Engineer: A tryptophan sits on a loop beside the strands that form this site. The target is an FlgD Ig-like domain-containing protein from Candidatus Cloacimonas sp., possibly just one domain of it, and the binder is a nanobody.

Target sequence: MEKSAPVKLDIYNIKGQKVRSLADEVYTGRIHAIDWDAKDDHGRACSSGVYYLRVISGGMSSKHKMLLIK

Starting nanobody: QVQLVESGGGPVEAGGSLRLSCAASGRISSNFVVAWFRQAPGKEREFLSVLLWSNGRTSIADSVKGRFTMSRDPAKITVYLQMNGLKPEDTAVYYCAAMNPRPGSDVFFEDGIGDWGQGTQVTVSS

Predicted starting complex, target first:
């Protein structure tokens, strides 16, 4: 009965540009437990500001506003 | 677990200044974080600023950078939002909010904020 679905976790800046793809693992539904090191896909530090986490799993997607302060 | 009380709102003329206060009480941890938001009628809630209690560091939203600053009084467990050069577009209910994020995390989720003040109205006349 239970199924684990792959989860895609992408982080976007306020301009809608994707800055980071996080490694996919089975997602437990605990959004606020996601650990982002504040680095883009090239390992460069992201600046403080507003970002969005997009969560895609099982044909559903959600977007969560994040605040990065360094 | 944290009680927040905003004050300092009111009417002000365009170009004027206000200082909002947010007094916190209750369970205050070393990871305590306080943020200011505002919401105008019919608009989404807008992030303005955040202060990390442990070290006093702040971040200000670009839309108000240069006009708004955030500060704290550690003796009173109170944060302030100093608003200068006010415009009619700044008219909104201003809220402070608090949370205790995970230690060592620089990232805050807006929908994970559990403690909000009642809001204080700021009305900027032209």
């Amino acid at each position: 009965m239970e199924k684990s679905a792959p989860v895609k976790l992408d982080i976007y800046n306020i301009k809608g540009q994707k800055v980071r793809s996080l490694a996919d693992e089975v997602y437990t539904g605990r959004i606020h437990a996601i650990d982002w090191d504040a680095k883009d896909d090239h390992g460069r530090a992201c600046s403080s500001g507003v970002y969005y986490l997009r969560v895609i799993s099982g044909g559903m997607s959600s977007k969560h506003k994040m605040l990065l302060i360094k | 677990q944290v009680q927040l009380v905003e004050s300092g709102g009111g009417p002000v003329e365009a170009g004027g200044s206000l200082r909002l206060s947010c007094a916190a009480s209750g369970r205050i941890s070393s990871n305590f974080v306080v943020a200011w938001f505002r919401q105008a009628p019919g608009k989404e809630r807008e992030f303005l600023s955040v202060l990390l209690w442990s070290n006093g560091r702040t971040s200000i939203a670009d839309s108000v950078k240069g006009r708004f600053t955030m500060s704290r009084d550690p003796a009173k467990i109170t944060v302030y939002l100093q608003m200068n050069g006010l415009k009619p577009e700044d008219t909104a209910v201003y809220y402070c909010a608090a949370m205790n994020p995970r230690p060592g995390s620089d990232v805050f989720f807006e929908d994970g904020i559990g403690d909000w003040g009642q809001g204080t109205q700021v009305t900027v006349s032209s």

How does the nanobody sit?

Analyst: Its CDR3, from Asp106 to Glu110, pairs backbone to backbone with the target strand running from Lys65 to Ile69, and reaches that tryptophan, Trp36. CDR2 gathers around the target's Ile69. Every structure and outcome here is a computed prediction, best taken as a reasonable guess, and none is measured. Numbering is sequential along each chain, with no antibody scheme.

Engineer: Does V107S, in CDR3, impair the nanobody's predicted binding?

Analyst: Yes, severely, and the mutant has no reliable pose. Val107 rests against the target's Trp36 and Met66. Serine is smaller and polar, so it presumably leaves that greasy surface poorly covered. The starting design remains the running best.

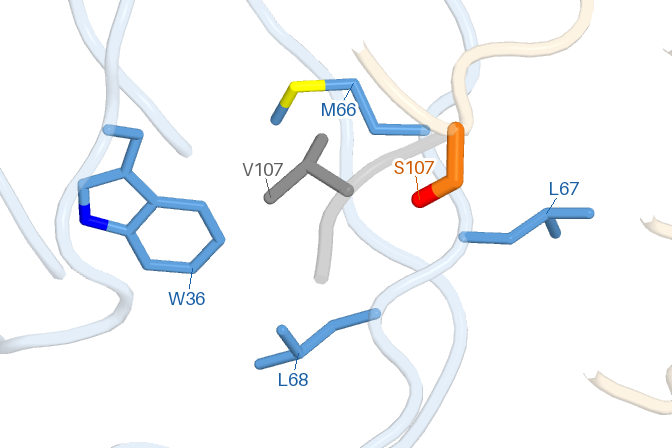
V107S is overlaid on the starting pose near target Trp36, Met66, Leu67 and Leu68, with the old side chain gray, the new one orange and target residues blue. The close-ups each come from a single predicted structure, whose polar contacts are dashed; the description keeps to bonds found in a majority of the models.

Engineer: True or false: compared with the running best, V34I, L52R and G112A together change binding very little.

Analyst: False; predicted binding improves. In CDR2, Leu52 only leans on the target's Ile69, whereas Arg52 hydrogen-bonds to its backbone. In CDR3, Gly112 grazes the target's His32, and alanine's methyl group settles against it. Position 34, in CDR1, makes no lasting contact either way. The credit can't be divided, and all three mutations enter the running best.

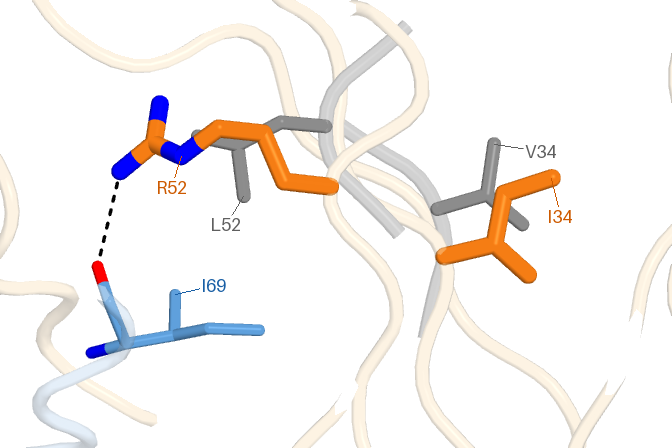
L52R and V34I are shown with target Ile69.

Engineer: Is the mutant with F108Y, F109L and A112G predicted to strengthen or weaken binding?

Analyst: To weaken it greatly. Tyr108 keeps the backbone bond to the target's Leu67 but loses phenylalanine's side-chain contact with Leu67 and Ile69. Leu109 touches the target's Ile31, His32 and Met66, but no longer Leu53 or His64, and Gly112 lets go of His32. The binder's Arg102 and Asp111 also lose hydrogen bonds. Poorer hydrophobic coverage is a plausible cause, though no single mutation can be blamed.

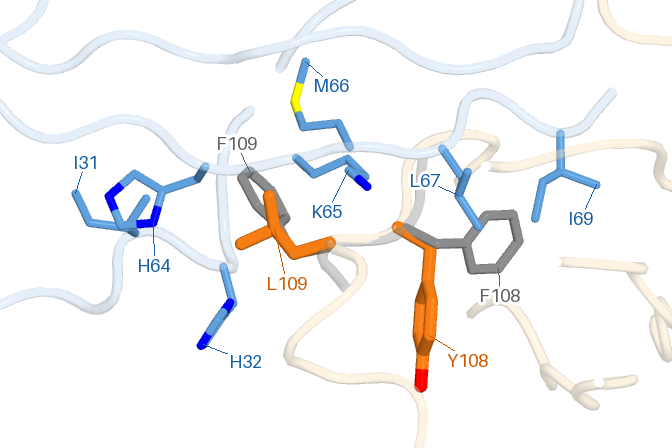
F109L and F108Y are shown with target residues including His32, Met66, Leu67 and Ile69.

Engineer: Is S29T likely to make the binder stickier?

Analyst: No, binding is likely unchanged. Neither serine nor threonine at this CDR1 position holds on to the target, so the extra methyl seems to have nothing to meet. Ser29 stays.

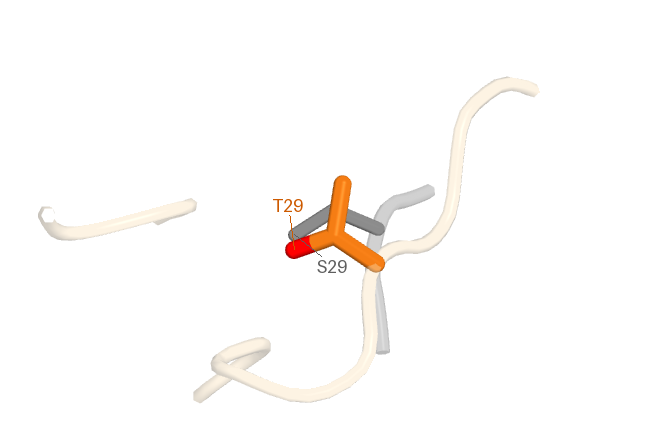
S29T is shown with no target residue close enough to draw.

Engineer: Does G114K impair binding?

Analyst: No; modelled binding is left intact. This part of CDR3 makes no persistent contact, and the long, charged lysine finds no partner on the target. The running best keeps Gly114.

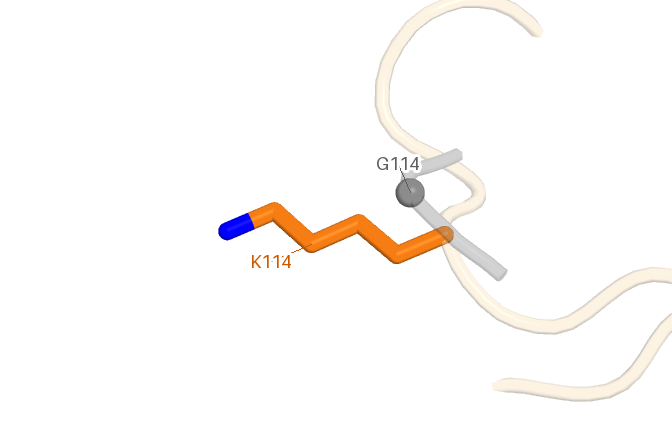
G114K is shown without any nearby target residue.

Engineer: True or false: R102W, E110W and A112E together make little difference.

Analyst: False; computed binding deteriorates sharply. Trp102 loses arginine's hydrogen bond to the backbone of the target's Ile34. Trp110 still pairs with and lies against the target's Lys65, but a neutral ring cannot keep glutamate's salt bridge. Glu112 only brushes His32, where alanine sits snugly. The binder's Phe47, Phe108 and Asp111 lose contacts too, so the damage is widespread and hard to assign.

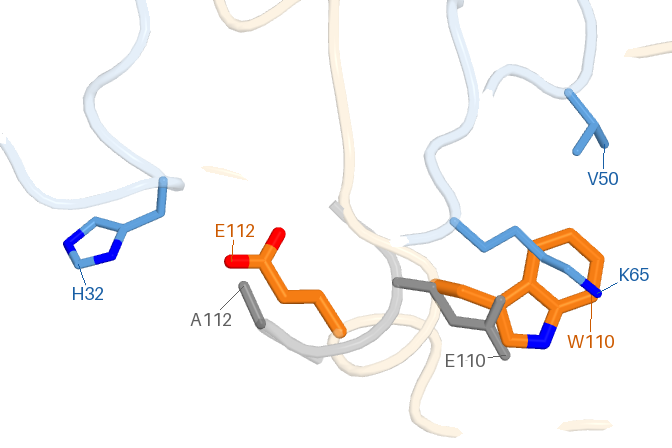
E110W and A112E are shown with target His32, Val50 and Lys65.

Engineer: Is D111Q predicted to strengthen or weaken binding?

Analyst: To weaken it. Asp111 hydrogen-bonds to the target's His32, while the longer, neutral glutamine bonds to His64 instead. The binder's Ala112 comes off His32 as well, although its Val33 gains contact with the target's Ile69. I infer that this trade doesn't repay the lost hold on His32. Asp111 stays.

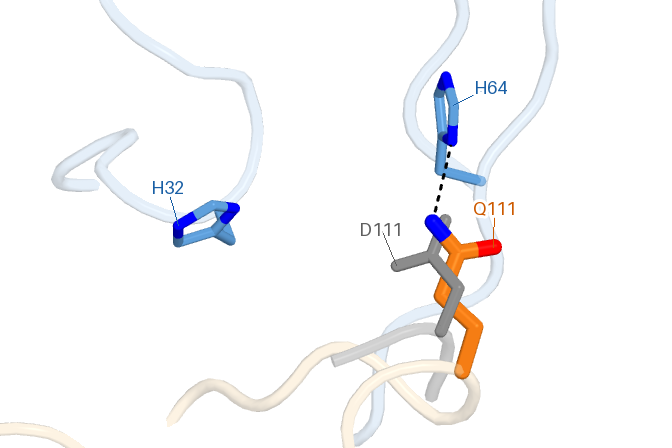
D111Q is shown with target His32 and His64.

Engineer: Is P101L likely to make the binder stickier?

Analyst: Yes, likely stickier. Neither residue keeps contact with the target, so the effect looks indirect: removing proline's backbone constraint may let CDR3 settle differently. The binder's Arg102 swaps its bond to the target's Ile34 backbone for a salt bridge with Asp35. Val107 now reaches the target's Leu68 and Arg52 its Lys70, while Phe108 leaves Ile69. Leu101 joins the running best.

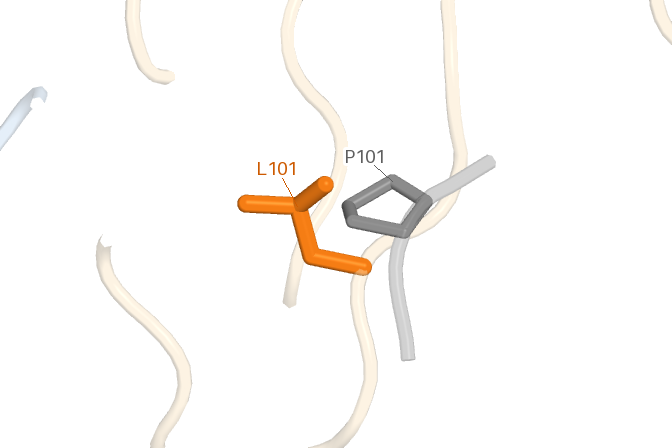
P101L is shown with no target residue in range.

Engineer: Do R52L, R102P and F109L together impair binding?

Analyst: Yes, predicted binding is badly impaired. Leucine at 52 cannot make arginine's side-chain hydrogen bond and scarcely reaches the target's Ile69. Pro102 gives up the salt bridge to Asp35. Where Phe109 spans the target's Ile31, His32, Leu53, His64 and Met66, leucine retains only Met66. The binder's Asp111 and Ala112 also release His32. Any of these losses could contribute.

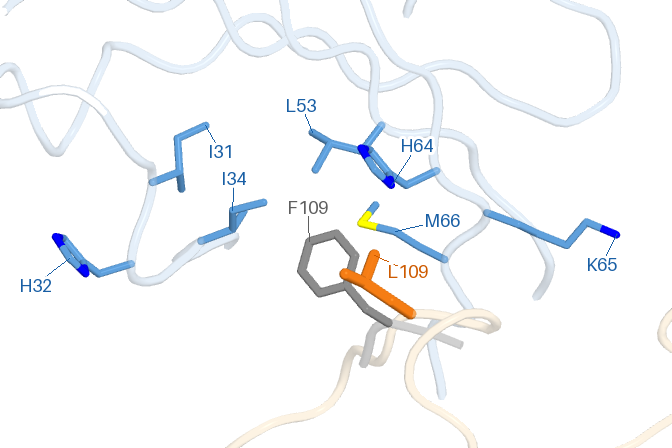
F109L is shown with target residues including Ile31, His32, Leu53, His64 and Met66.

Engineer: True or false: on the present running best, S29T changes binding very little.

Analyst: True, as modelled. Position 29 again has no lasting contact. The salt bridge from the binder's Arg102 to the target's Asp35 disappears without evident cost, which suggests it carries little weight. Ser29 stays.

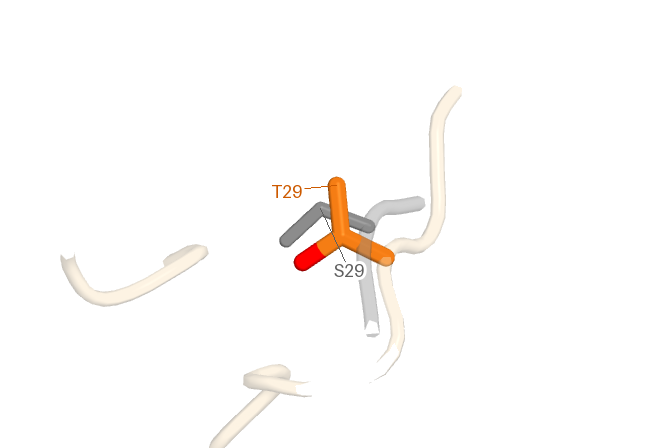
S29T is shown with no target residue near enough to include.

Engineer: Is F109W predicted to strengthen or weaken binding?

Analyst: To weaken it a great deal. Tryptophan touches the same target residues as phenylalanine, so its own contacts don't explain the drop. Elsewhere, Arg52 loses the target's Lys70 and Val107 loses Leu68. The larger ring may fit awkwardly and shift the binder, but that is an inference. Phe109 stays.

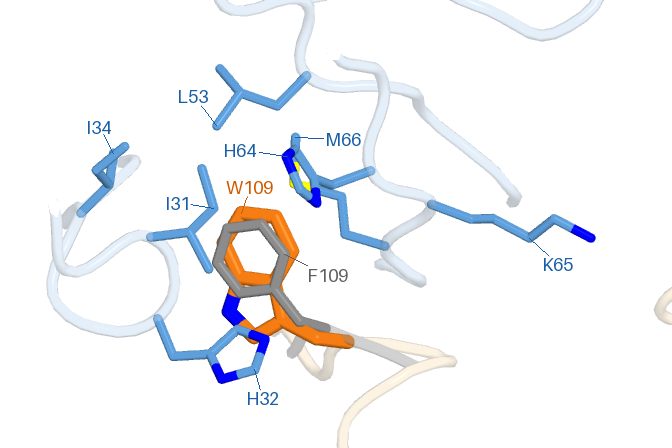
F109W is shown with target residues including Ile31, His32, Leu53, His64 and Met66.

Engineer: Are S59V, F109M and D111N together likely to make the binder stickier?

Analyst: No, binding is likely about the same. In CDR2, Val59 extends serine's contact with the target's Ser48 to Gly49 and Ile69. Flexible Met109 keeps the target's Leu53, His64 and Met66 but drops Ile31 and His32. Asn111 loses the His32 bond and merely skims His64, while the binder's Ala112 and Arg52 each lose some contact. Valine's gain may offset the losses, or these substitutes may simply be tolerable. None is carried forward.

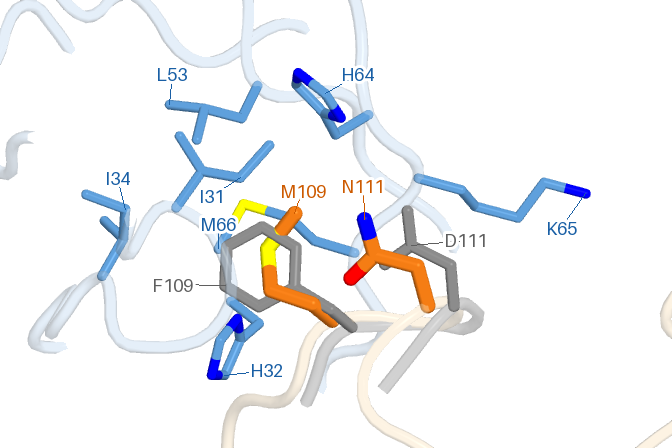
F109M and D111N are shown with target residues including His32, Leu53, His64 and Met66.

Engineer: Do V50N, V107A and F109I together impair binding?

Analyst: Yes, the predicted loss is large, and no dependable pose emerges. Asparagine replaces the binder's Val50, a nonpolar partner for the target's Ile69. Alanine shrinks the side chain meeting Trp36, Met66 and Leu68, and isoleucine replaces Phe109's broad ring with a branched chain. Probably too much hydrophobic contact goes at once.

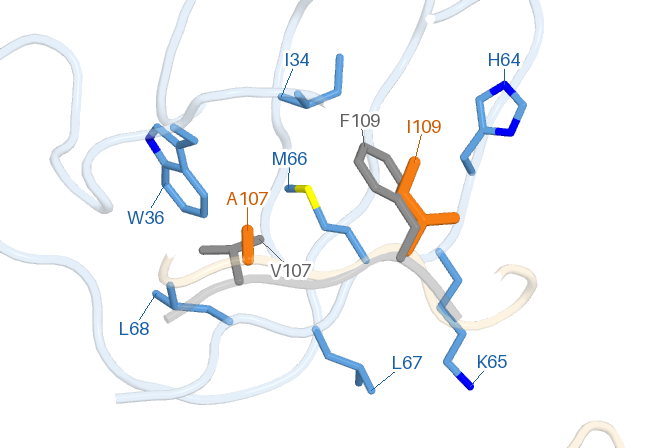
F109I and V107A are shown with target residues including Trp36, His64, Met66 and Leu68.

Engineer: True or false: V33P, F109R and E110Q together leave binding much as it is.

Analyst: False; predicted binding falls steeply, and the binder's placement is uncertain. Arginine brings a charge to Phe109's largely nonpolar spot, and glutamine removes the charge that pairs Glu110 with the target's Lys65. Val33, in CDR1, only grazes the target's Ile69, but proline could distort the backbone there. These are possible causes that this mutant cannot separate.

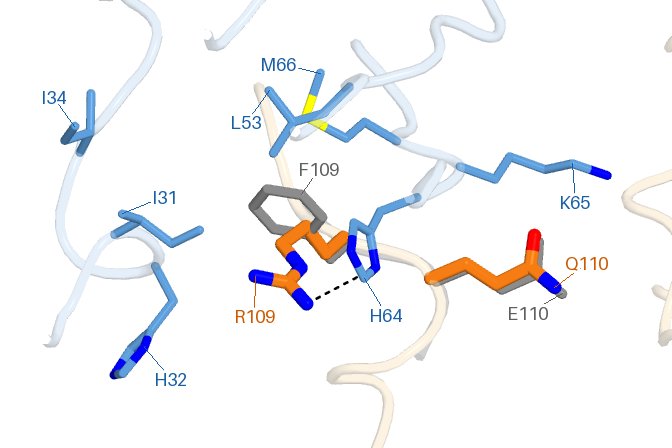
F109R and E110Q are shown with target residues including Leu53, His64, Lys65 and Met66.

Engineer: Is the mutant with M99L, V107Y and G114K predicted to strengthen or weaken binding?

Analyst: To strengthen it. Tyr107 keeps valine's contacts with the target's Trp36, Met66 and Leu68, and adds hydrogen bonds to the backbone of Ile34 and Trp36. A ring tipped with a hydroxyl suits a greasy patch bordered by backbone groups. Positions 99 and 114 make no lasting contact, while Arg52 loses the target's Lys70 and Arg102 its salt bridge. Tyrosine is the likeliest contributor, but it isn't isolated. All three mutations enter the running best.

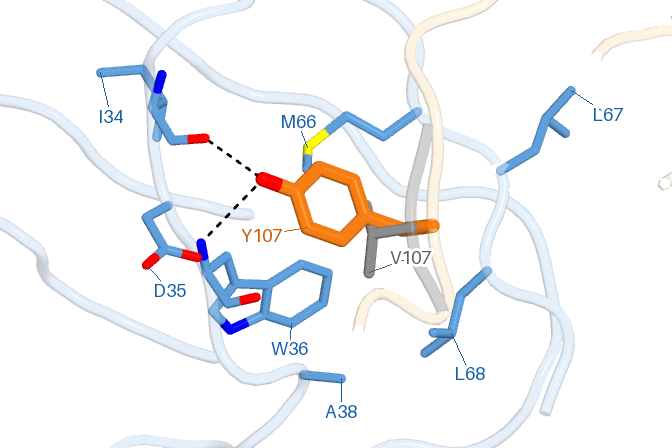
V107Y is shown with target residues including Ile34, Trp36, Met66 and Leu68.

Engineer: Is F108V likely to make the binder stickier?

Analyst: No, likely less sticky. Valine preserves the backbone bond to the target's Leu67 but loses the ring's contact with that residue. CDR2 also loosens: Arg52 stops resting on the target's Ile69, Asn55 loses its bond to the Lys70 backbone, and Ser59 leaves Ser48. Strand pairing alone apparently can't replace a well-fitted side chain. Phe108 stays.

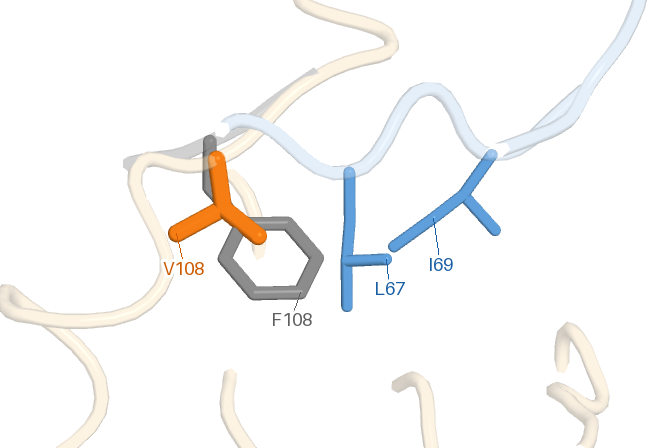
F108V is shown with target Leu67 and Ile69.

Engineer: Which design comes out best overall?

Analyst: The one carrying V34I, L52R, M99L, P101L, V107Y, G112A and G114K. It is predicted to bind far better than the start, with a confidently modelled interface.

Final nanobody: QVQLVESGGGPVEAGGSLRLSCAASGRISSNFVIAWFRQAPGKEREFLSVLRWSNGRTSIADSVKGRFTMSRDPAKITVYLQMNGLKPEDTAVYYCAALNLRPGSDYFFEDAIKDWGQGTQVTVSS

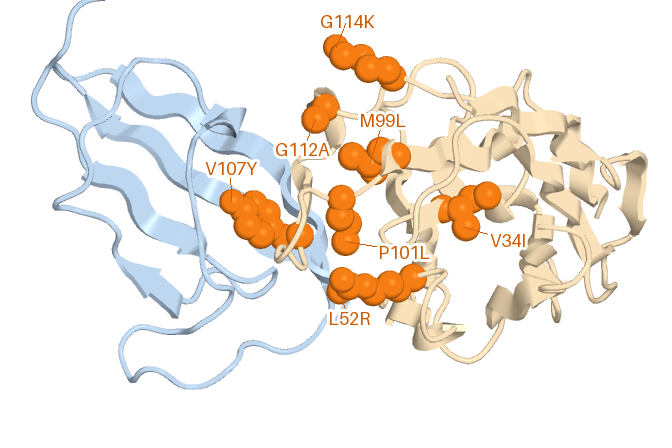
The whole final complex is shown with the target pale blue, the binder pale orange and side chains that differ from the start as orange spheres.

Engineer: What does this target want from a binder?

Analyst: The predictions favor a CDR3 whose positions 106, 108 and 110 pair with the backbone of the target's Ile69, Leu67 and Lys65, with well-fitted side chains along that stretch. They favor tyrosine at 107, covering the target's Trp36 and Met66 while bonding to nearby backbone, and phenylalanine at both 108, against Leu67, and 109, between His32, Leu53, His64 and Met66. Glu110 complements the target's Lys65, while Asp111 and a small Ala112 hold its His32.

Around that core, the favored design has the binder's Phe47 and Val50 on the target's Leu67 and Ile69, Arg52 bonding to the Ile69 backbone, and leucine instead of proline at 101. Positions 29 and 114 appear to matter little.

The predictions argue against serine at 107, valine at 108, tryptophan at 109 and glutamine at 111. Leucine, isoleucine and arginine at 109 are also suspect, though they appear only alongside other mutations.